# Mutating a nanobody against CcmA

The target was the bacterial integral membrane protein CcmA.

Target sequence: MDISKTKAVIGEGAHFSGTISNAKSIEINGTVEADLEAEKVSIGPEGEFRGAIKSDLVVISGHYHGEMHAHSVWATETAQIAGEVHYQSLQMDRGAALNCRVVHNWTEDTGNSVAEPEDEDAASDDAETGDEAS

Starting nanobody, numbered sequentially rather than by an antibody scheme: QVQLVESGGGLVQPGGSLRLSCAASGSDDTFVIMGWYRQAPGEQRESVASMLFPFKETYADSVKGRFTISRDNAKNTVALQMNSLKPEDTAVYYCHAQDTLRGRSFHYWGQGTQVTVSS

Co-folded model of the target and the binder:
């Protein structure tokens, strides 16, 4: 039951300090100092984030400092990351600057590889209808 | 349920411009990638332009400098501005979206919109 999902954008030049929780997605283009829990987080090239992140996916194009826990992390070519990053999947584009401790979470890896190999290998060719049954 | 709806296709003369738009309906989701593919008769579908949430843009070499992808976050849409169109740009253009949830990727496609560049 998914009735409290929210989307948020912190715009360029905005400054926010506090706690952000229960977001479905948040896009950060301004300056934020916060503890953040969201399903998807993106930090744009002009964005600056300091604090803790707990998320499913984090895409970083700007500045991050703190402790991040996410299943998937994608650092684009303009990313600057300091502190600590805990991940199961990490993609780093050329030019990304990681001055941080990176910690791979090795939990349950074998169960995923056995059960359903649909993520990376099959998904690119099977999107012909547009209706994904839940 | 997710549905991608393209608009803006049509017939245009060489050197002309078109703007394609794609809106996600039936969902409030933020997609990891949104972009455009195209397929000409007898050809394989090819990537034209894509945008990784929120700002990374990637273009096929054949369209660099002529096409611009952009995103309107308030409307959960992606657009493709196509300038200096050539006959070889004639194709069906498909909106594509990719989401990632718990490490798994999901792909969505629109129905396509025809772009025809001819004199």
């Amino acid at each position: 039951m998914d009735i409290s999902k929210t989307k948020a954008v912190i715009g360029e030049g905005a400054h926010f300090s506090g706690t952000i929780s229960n977001a479905k997605s948040i896009e950060i283009n301004g300056t934020v100092e916060a503890d953040l829990e969201a399903e998807k987080v993106s930090i744009g090239p002009e964005g600056e984030f300091r604090g803790a992140i707990k998320s499913d996916l984090v895409v970083i194009s700007g500045h991050y400092h703190g402790e991040m826990h996410a299943h998937s992390v994608w650092a684009t070519e303009t990313a600057q990351i300091a502190g600590e990053v805990h991940y199961q999947s990490l993609q780093m584009d050329r030019g990304a600057a990681l001055n941080c401790r990176v910690v791979h979470n090795w939990t349950e890896d074998t169960g995923n590889s056995v059960a359903e190999p649909e993520d990376e290998d099959a998904a690119s060719d099977d999107a012909e209808t547009g209706d994904e049954a839940s | 349920q997710v549905q991608l709806v393209e608009s803006g296709g049509g017939l245009v003369q060489p050197g002309g411009s078109l703007r394609l738009s794609c809106a996600a309906s039936g969902s409030d989701d933020t997609f990891v990638i949104m972009g455009w593919y195209r397929q000409a008769p007898g050809e394989q579908r090819e990537s034209v332009a894509s945008m990784l949430f929120p700002f990374k843009e990637t273009y096929a070499d054949s369209v660099k400098g002529r096409f611009t992808i952009s995103r309107d976050n308030a409307k959960n849409t992606v657009a493709l501005q196509m300038n200096s169109l050539k006959p070889e740009d004639t194709a069906v253009y498909y909106c594509h979206a990719q989401d990632t949830l718990r490490g798994r990727s999901f792909h969505y496609w629109g129905q396509g919109t025809q772009v025809t560049v001819s004199s």

All structures and binding effects described here were computed, and none was measured.

## T30G and L52R

T30G in CDR1 and L52R in CDR2 made the nanobody a worse predicted binder. Neither this candidate nor the starting design, which remained the baseline, could be placed reliably on CcmA, so contacts could not explain the loss.

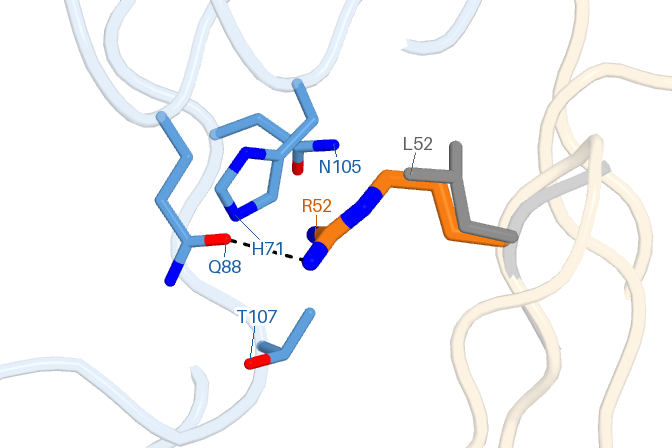
L52R near target H71 and Q88, with the old binder overlaid on the new pose (old side chain gray, new orange, target residues blue). These views use one predicted model apiece and draw its polar contacts as dashes; the description keeps to bonds found in a majority of the models.

## D29Y, R102Y and R104V

Applied to the baseline, D29Y in CDR1 with R102Y and R104V in CDR3 was predicted to disfavor binding. Trading these charges for more hydrophobic side chains left the pose uncertain, and the mutations were dropped.

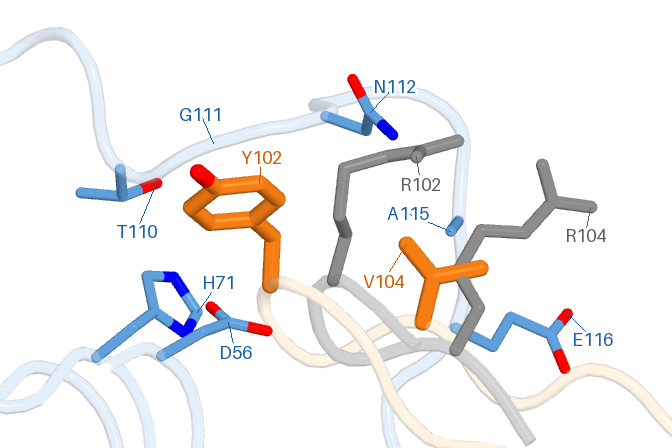
R102Y and R104V, with target residues including D56, H71 and E116.

## D29Q and G103E

The computed verdict on D29Q with CDR3's G103E was an impaired binder. Again there was no trustworthy interface to interpret, and the starting design stayed.

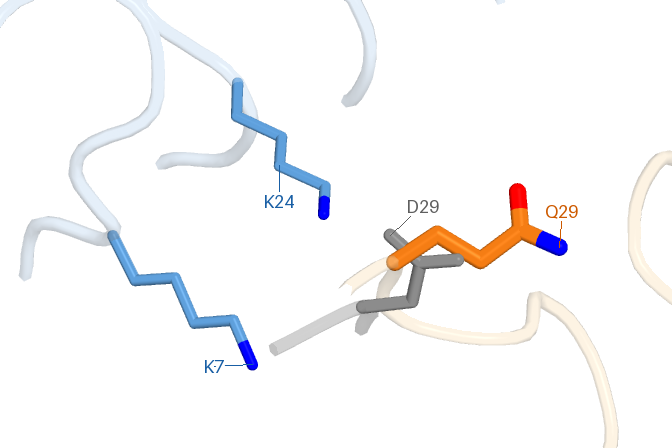
D29Q with target K7 and K24.

## D28G and L52Y

After D28G in CDR1 and L52Y in CDR2, the candidate lost predicted affinity and was set aside. Its placement was too doubtful to suggest why.

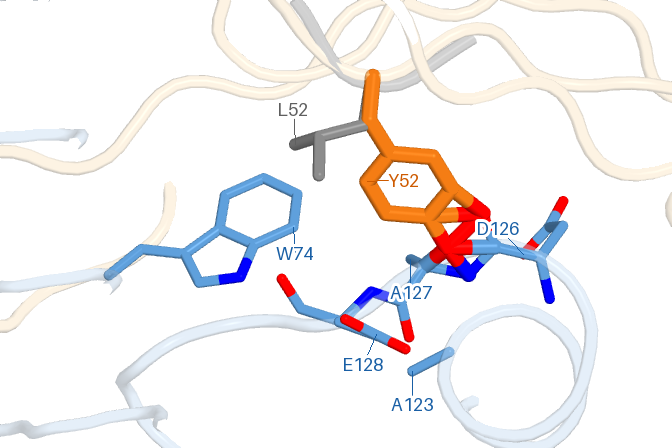
L52Y near target W74 and D126, with the old binder overlaid on the new pose.

## P54S and L101I

With P54S in CDR2 and L101I in CDR3, the candidate was predicted to far outperform the baseline, and replaced it. A well-defined pose emerged, in which S54 hydrogen-bonded to target E27 and I101 grazed target D56. Serine offers a hydroxyl and backbone freedom that proline lacks, which may have helped, although the mutations were never separated.

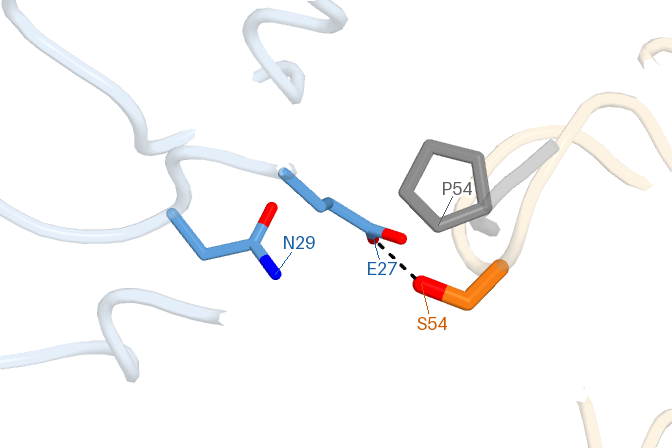
P54S near target E27 and N29, with the old binder overlaid on the new pose.

## F55E and K56T

F55E and K56T in CDR2 made predicted binding far worse and were rejected. F55 had rested against target S42, I43, G44, P45 and S61, while K56 formed salt bridges with target E77 and D93. In a shifted pose, E55 and T56 hydrogen-bonded to target N29 and S61 respectively, but E55 sat near target E27. Lost packing, lost ion pairs and charge repulsion probably outweighed the new bonds.

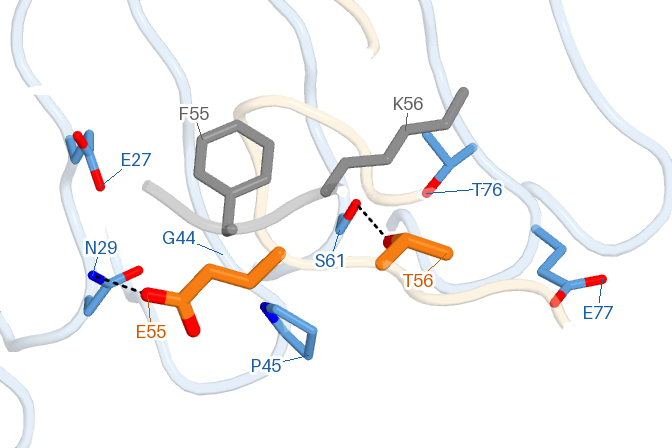
F55E and K56T with target E27, N29, P45, S61 and E77.

## T30S and F53I

T30S in CDR1 and F53I in CDR2 disfavored binding in the model and were not kept. S30 retained the backbone hydrogen bond to target K40; I53 still packed against target S42 and V59, adding a backbone bond to the former. However, the pose moved, and despite other new contacts, S54 lost target E27 and F55 lost target S42. That rearrangement may have been the cost.

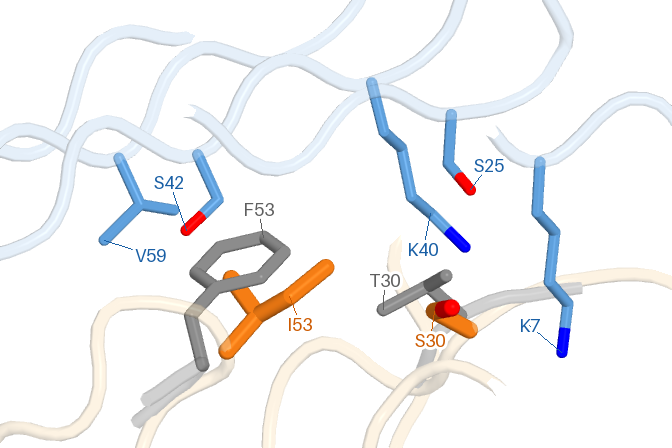
F53I and T30S near target K40, S42 and V59, with the old binder overlaid on the new pose.

## D29S, T30V and S105E

The prediction for D29S, T30V and S105E was an improved binder, which became the baseline. S29 hydrogen-bonded to target K40, giving up aspartate's salt bridge there and its packing on target K24. V30 kept the backbone bond to K40 and nestled against target K7 and S25, plausibly helped by a methyl replacing threonine's hydroxyl. The pose shifted, bringing binder V32 onto target W74. Position 105 in CDR3 made no lasting contact either way, and no single mutation could be credited.

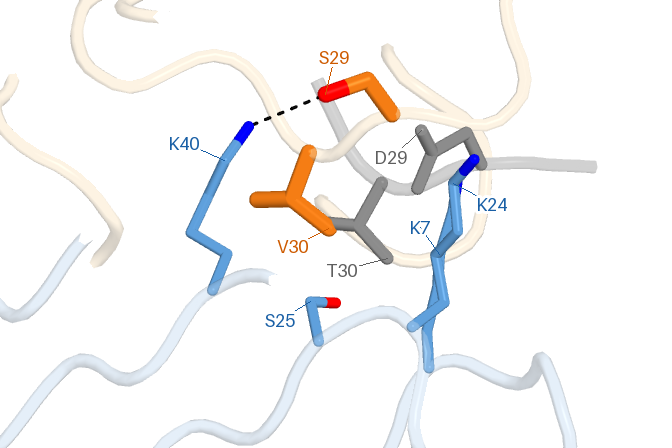
T30V and D29S with target K7, K24, S25 and K40.

## Q98F and T100I

After Q98F and T100I in CDR3, predicted affinity rose, and both were carried forward. Neither Q98 nor F98 engaged the target steadily, while I100, like T100, leaned on target L57. Isoleucine may suit that leucine better, but F98 or the accompanying pose shift could also have contributed.

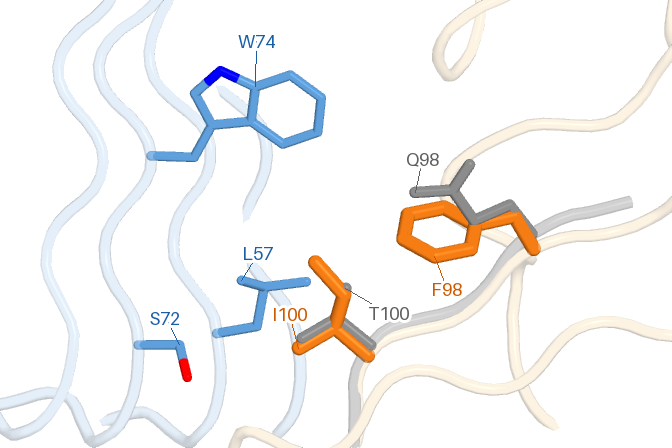
T100I and Q98F with target L57, S72 and W74.

## S27D, V30L and G103D

Against S27D, V30L and G103D, the baseline remained the better predicted binder. L30 reproduced valine's contacts, and D27 newly brushed target K24. D103 exchanged glycine's backbone bond to target H71 for hydrogen bonds to target S72 and S89, possibly a poor trade.

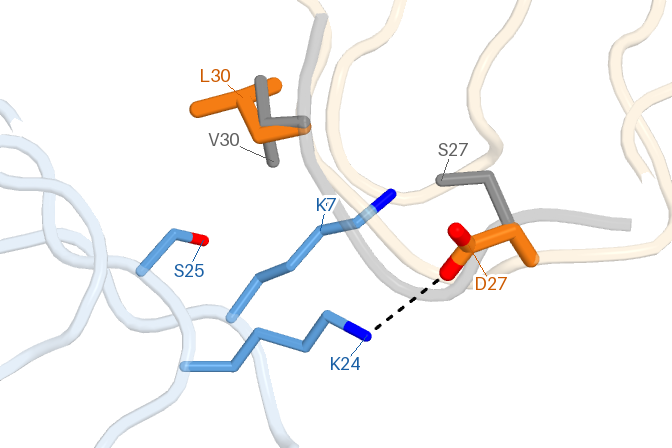
V30L and S27D with target K7, K24 and S25.

## F55I and D99I

F55I with CDR3's D99I made modelled binding far worse, so the baseline stood. I55 held target I43, G44 and P45 but lost the ring's contacts with E27, S42 and S61. D99's salt bridge to target K40 disappeared, and in the shifted pose binder S29 and V30 also lost their bonds to that lysine. New contacts elsewhere apparently could not compensate.

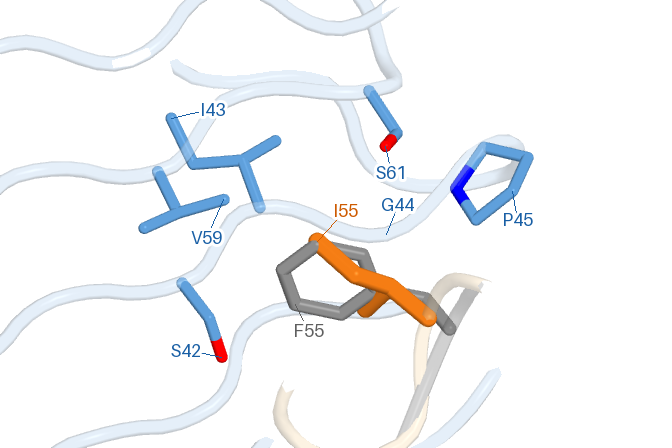
F55I near target S42, I43, G44 and P45, with the old binder overlaid on the new pose.

## R102K and G103H

Together, R102K and G103H were predicted to disfavor binding and were discarded. K102 preserved the backbone hydrogen bond to target D56. H103 lost glycine's bond to target H71 and only skimmed that residue and its surroundings, suggesting that a side chain fitted poorly here.

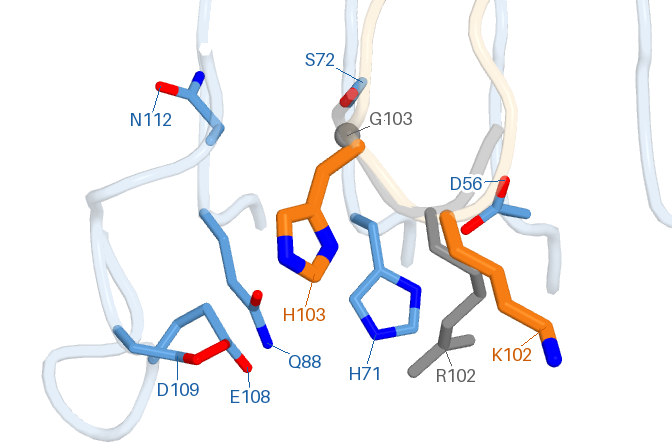
G103H and R102K near target D56, H71 and Q88, with the old binder overlaid on the new pose.

## F53R and R102K

For F53R and R102K, the computed verdict was a severely impaired binder, leaving the baseline unchanged. F53 had packed against target K40, S42 and V59; now no reliable pose remained. A positive charge beside K40 was a plausible cause, though F53R was not tested alone.

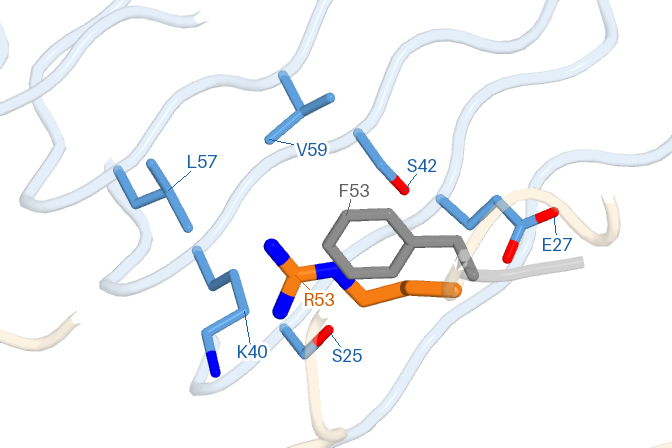
F53R near target K40, S42 and V59, with the variant overlaid on the earlier design's pose.

## S27Q and I101V

After S27Q and I101V, predicted affinity was about level with the baseline, which was retained. Position 27 still had no stable partner, and V101 touched target D56 as lightly as isoleucine had, consistent with both lying at the interface's edge.

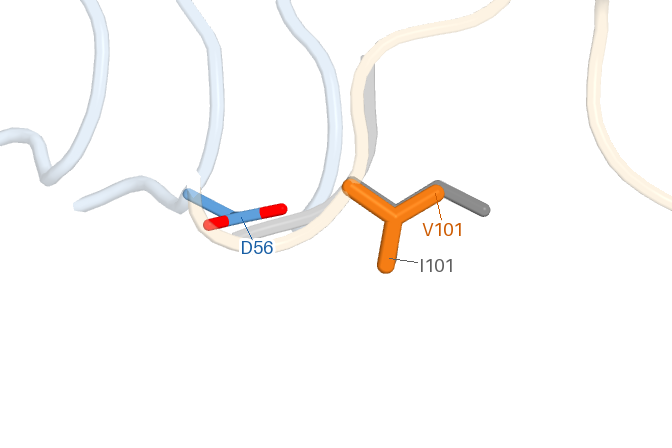
I101V near target D56, with the old binder overlaid on the new pose.

## F53Y, I101P and G103K

Against F53Y, I101P and G103K, the baseline stayed by far the better predicted binder. Y53 kept target S42 and V59 but lost K40. P101 gave up the glancing contact with target D56, and K103 bonded to target Q88 instead of H71. The binder's framework N73 also lost its backbone bond to target K7. Proline may have constrained CDR3, but the blame could not be apportioned.

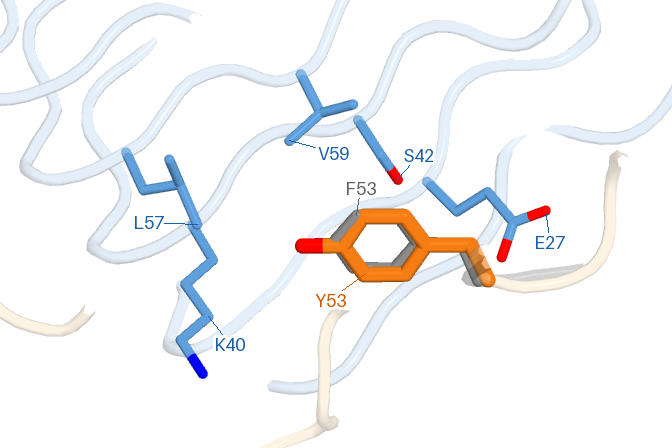
F53Y with target E27, K40, S42, L57 and V59.

## D99N and I100V

D99N and I100V made the candidate a far weaker predicted binder, and neither was kept. The salt bridge to target K40 became a hydrogen bond, and the shorter V100 scarcely reached target L57. The pose shifted, and G103 lost its bond to target H71. The missing charge and reduced packing probably both mattered.

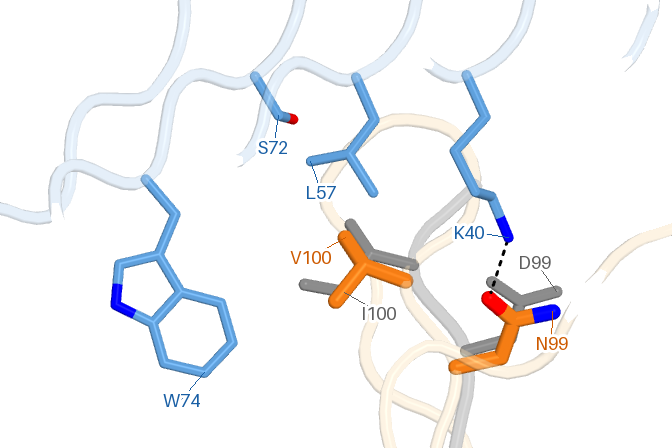
I100V and D99N with target K40, L57, S72 and W74.

## D28N and S54Y

D28N and S54Y disfavored binding in the prediction and were dropped. N28 lay against target K5 as aspartate had, though without the complementary charge. Y54 packed against target E27 instead of hydrogen-bonding to it, perhaps a poorer match for a carboxylate.

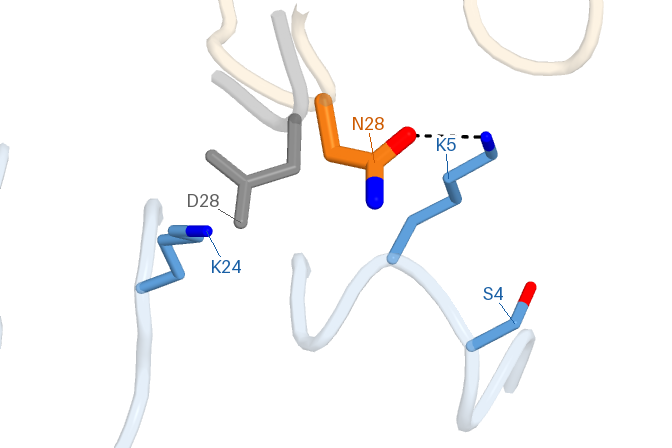
D28N near target S4, K5 and K24, with the old binder overlaid on the new pose.

## D29S, T30V, P54S, Q98F, T100I, L101I and S105E together

The best design carried these seven mutations. It had a confidently modelled interface and was predicted to bind far better than the starting nanobody.

Final sequence: QVQLVESGGGLVQPGGSLRLSCAASGSDSVFVIMGWYRQAPGEQRESVASMLFSFKETYADSVKGRFTISRDNAKNTVALQMNSLKPEDTAVYYCHAFDIIRGREFHYWGQGTQVTVSS

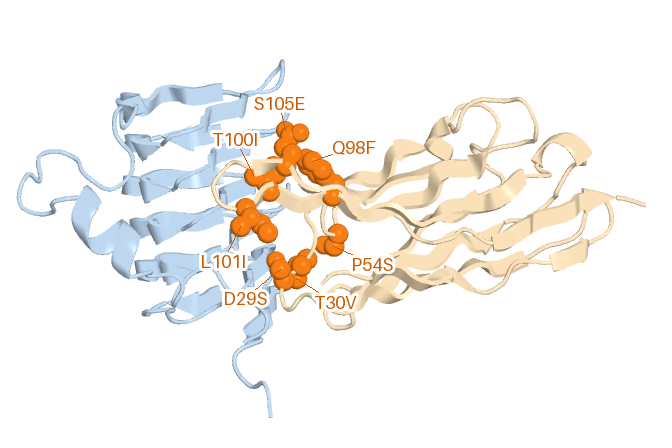
The final complex, with CcmA pale blue, the binder pale orange and side chains differing from the start as orange spheres.

The predictions favored a binder that surrounded target K40, on a strand, using all three CDRs: a salt bridge from D99, hydrogen bonding from S29, a backbone bond with V30 and packing from F53. Both candidates that removed the charge at 99 fared far worse.

Around that lysine, they favored hydrophobic packing: phenylalanine at binder 53 over target S42 and V59, phenylalanine at 55 across target S42 to P45, isoleucine at 100 against target L57, and V32 and L52 against target W74. Polar contacts completed the site, with a small hydrogen-bond donor at binder 54 for target E27, lysine at 56 for target E77, and backbone bonds linking R102 and G103 to target D56 and H71.

The predictions argued against an acid at binder 55, arginine at 53, smaller replacements for either phenylalanine, a bulky ring at 54, and replacing glycine at 103. Because every candidate combined mutations, each of these preferences remained an inference.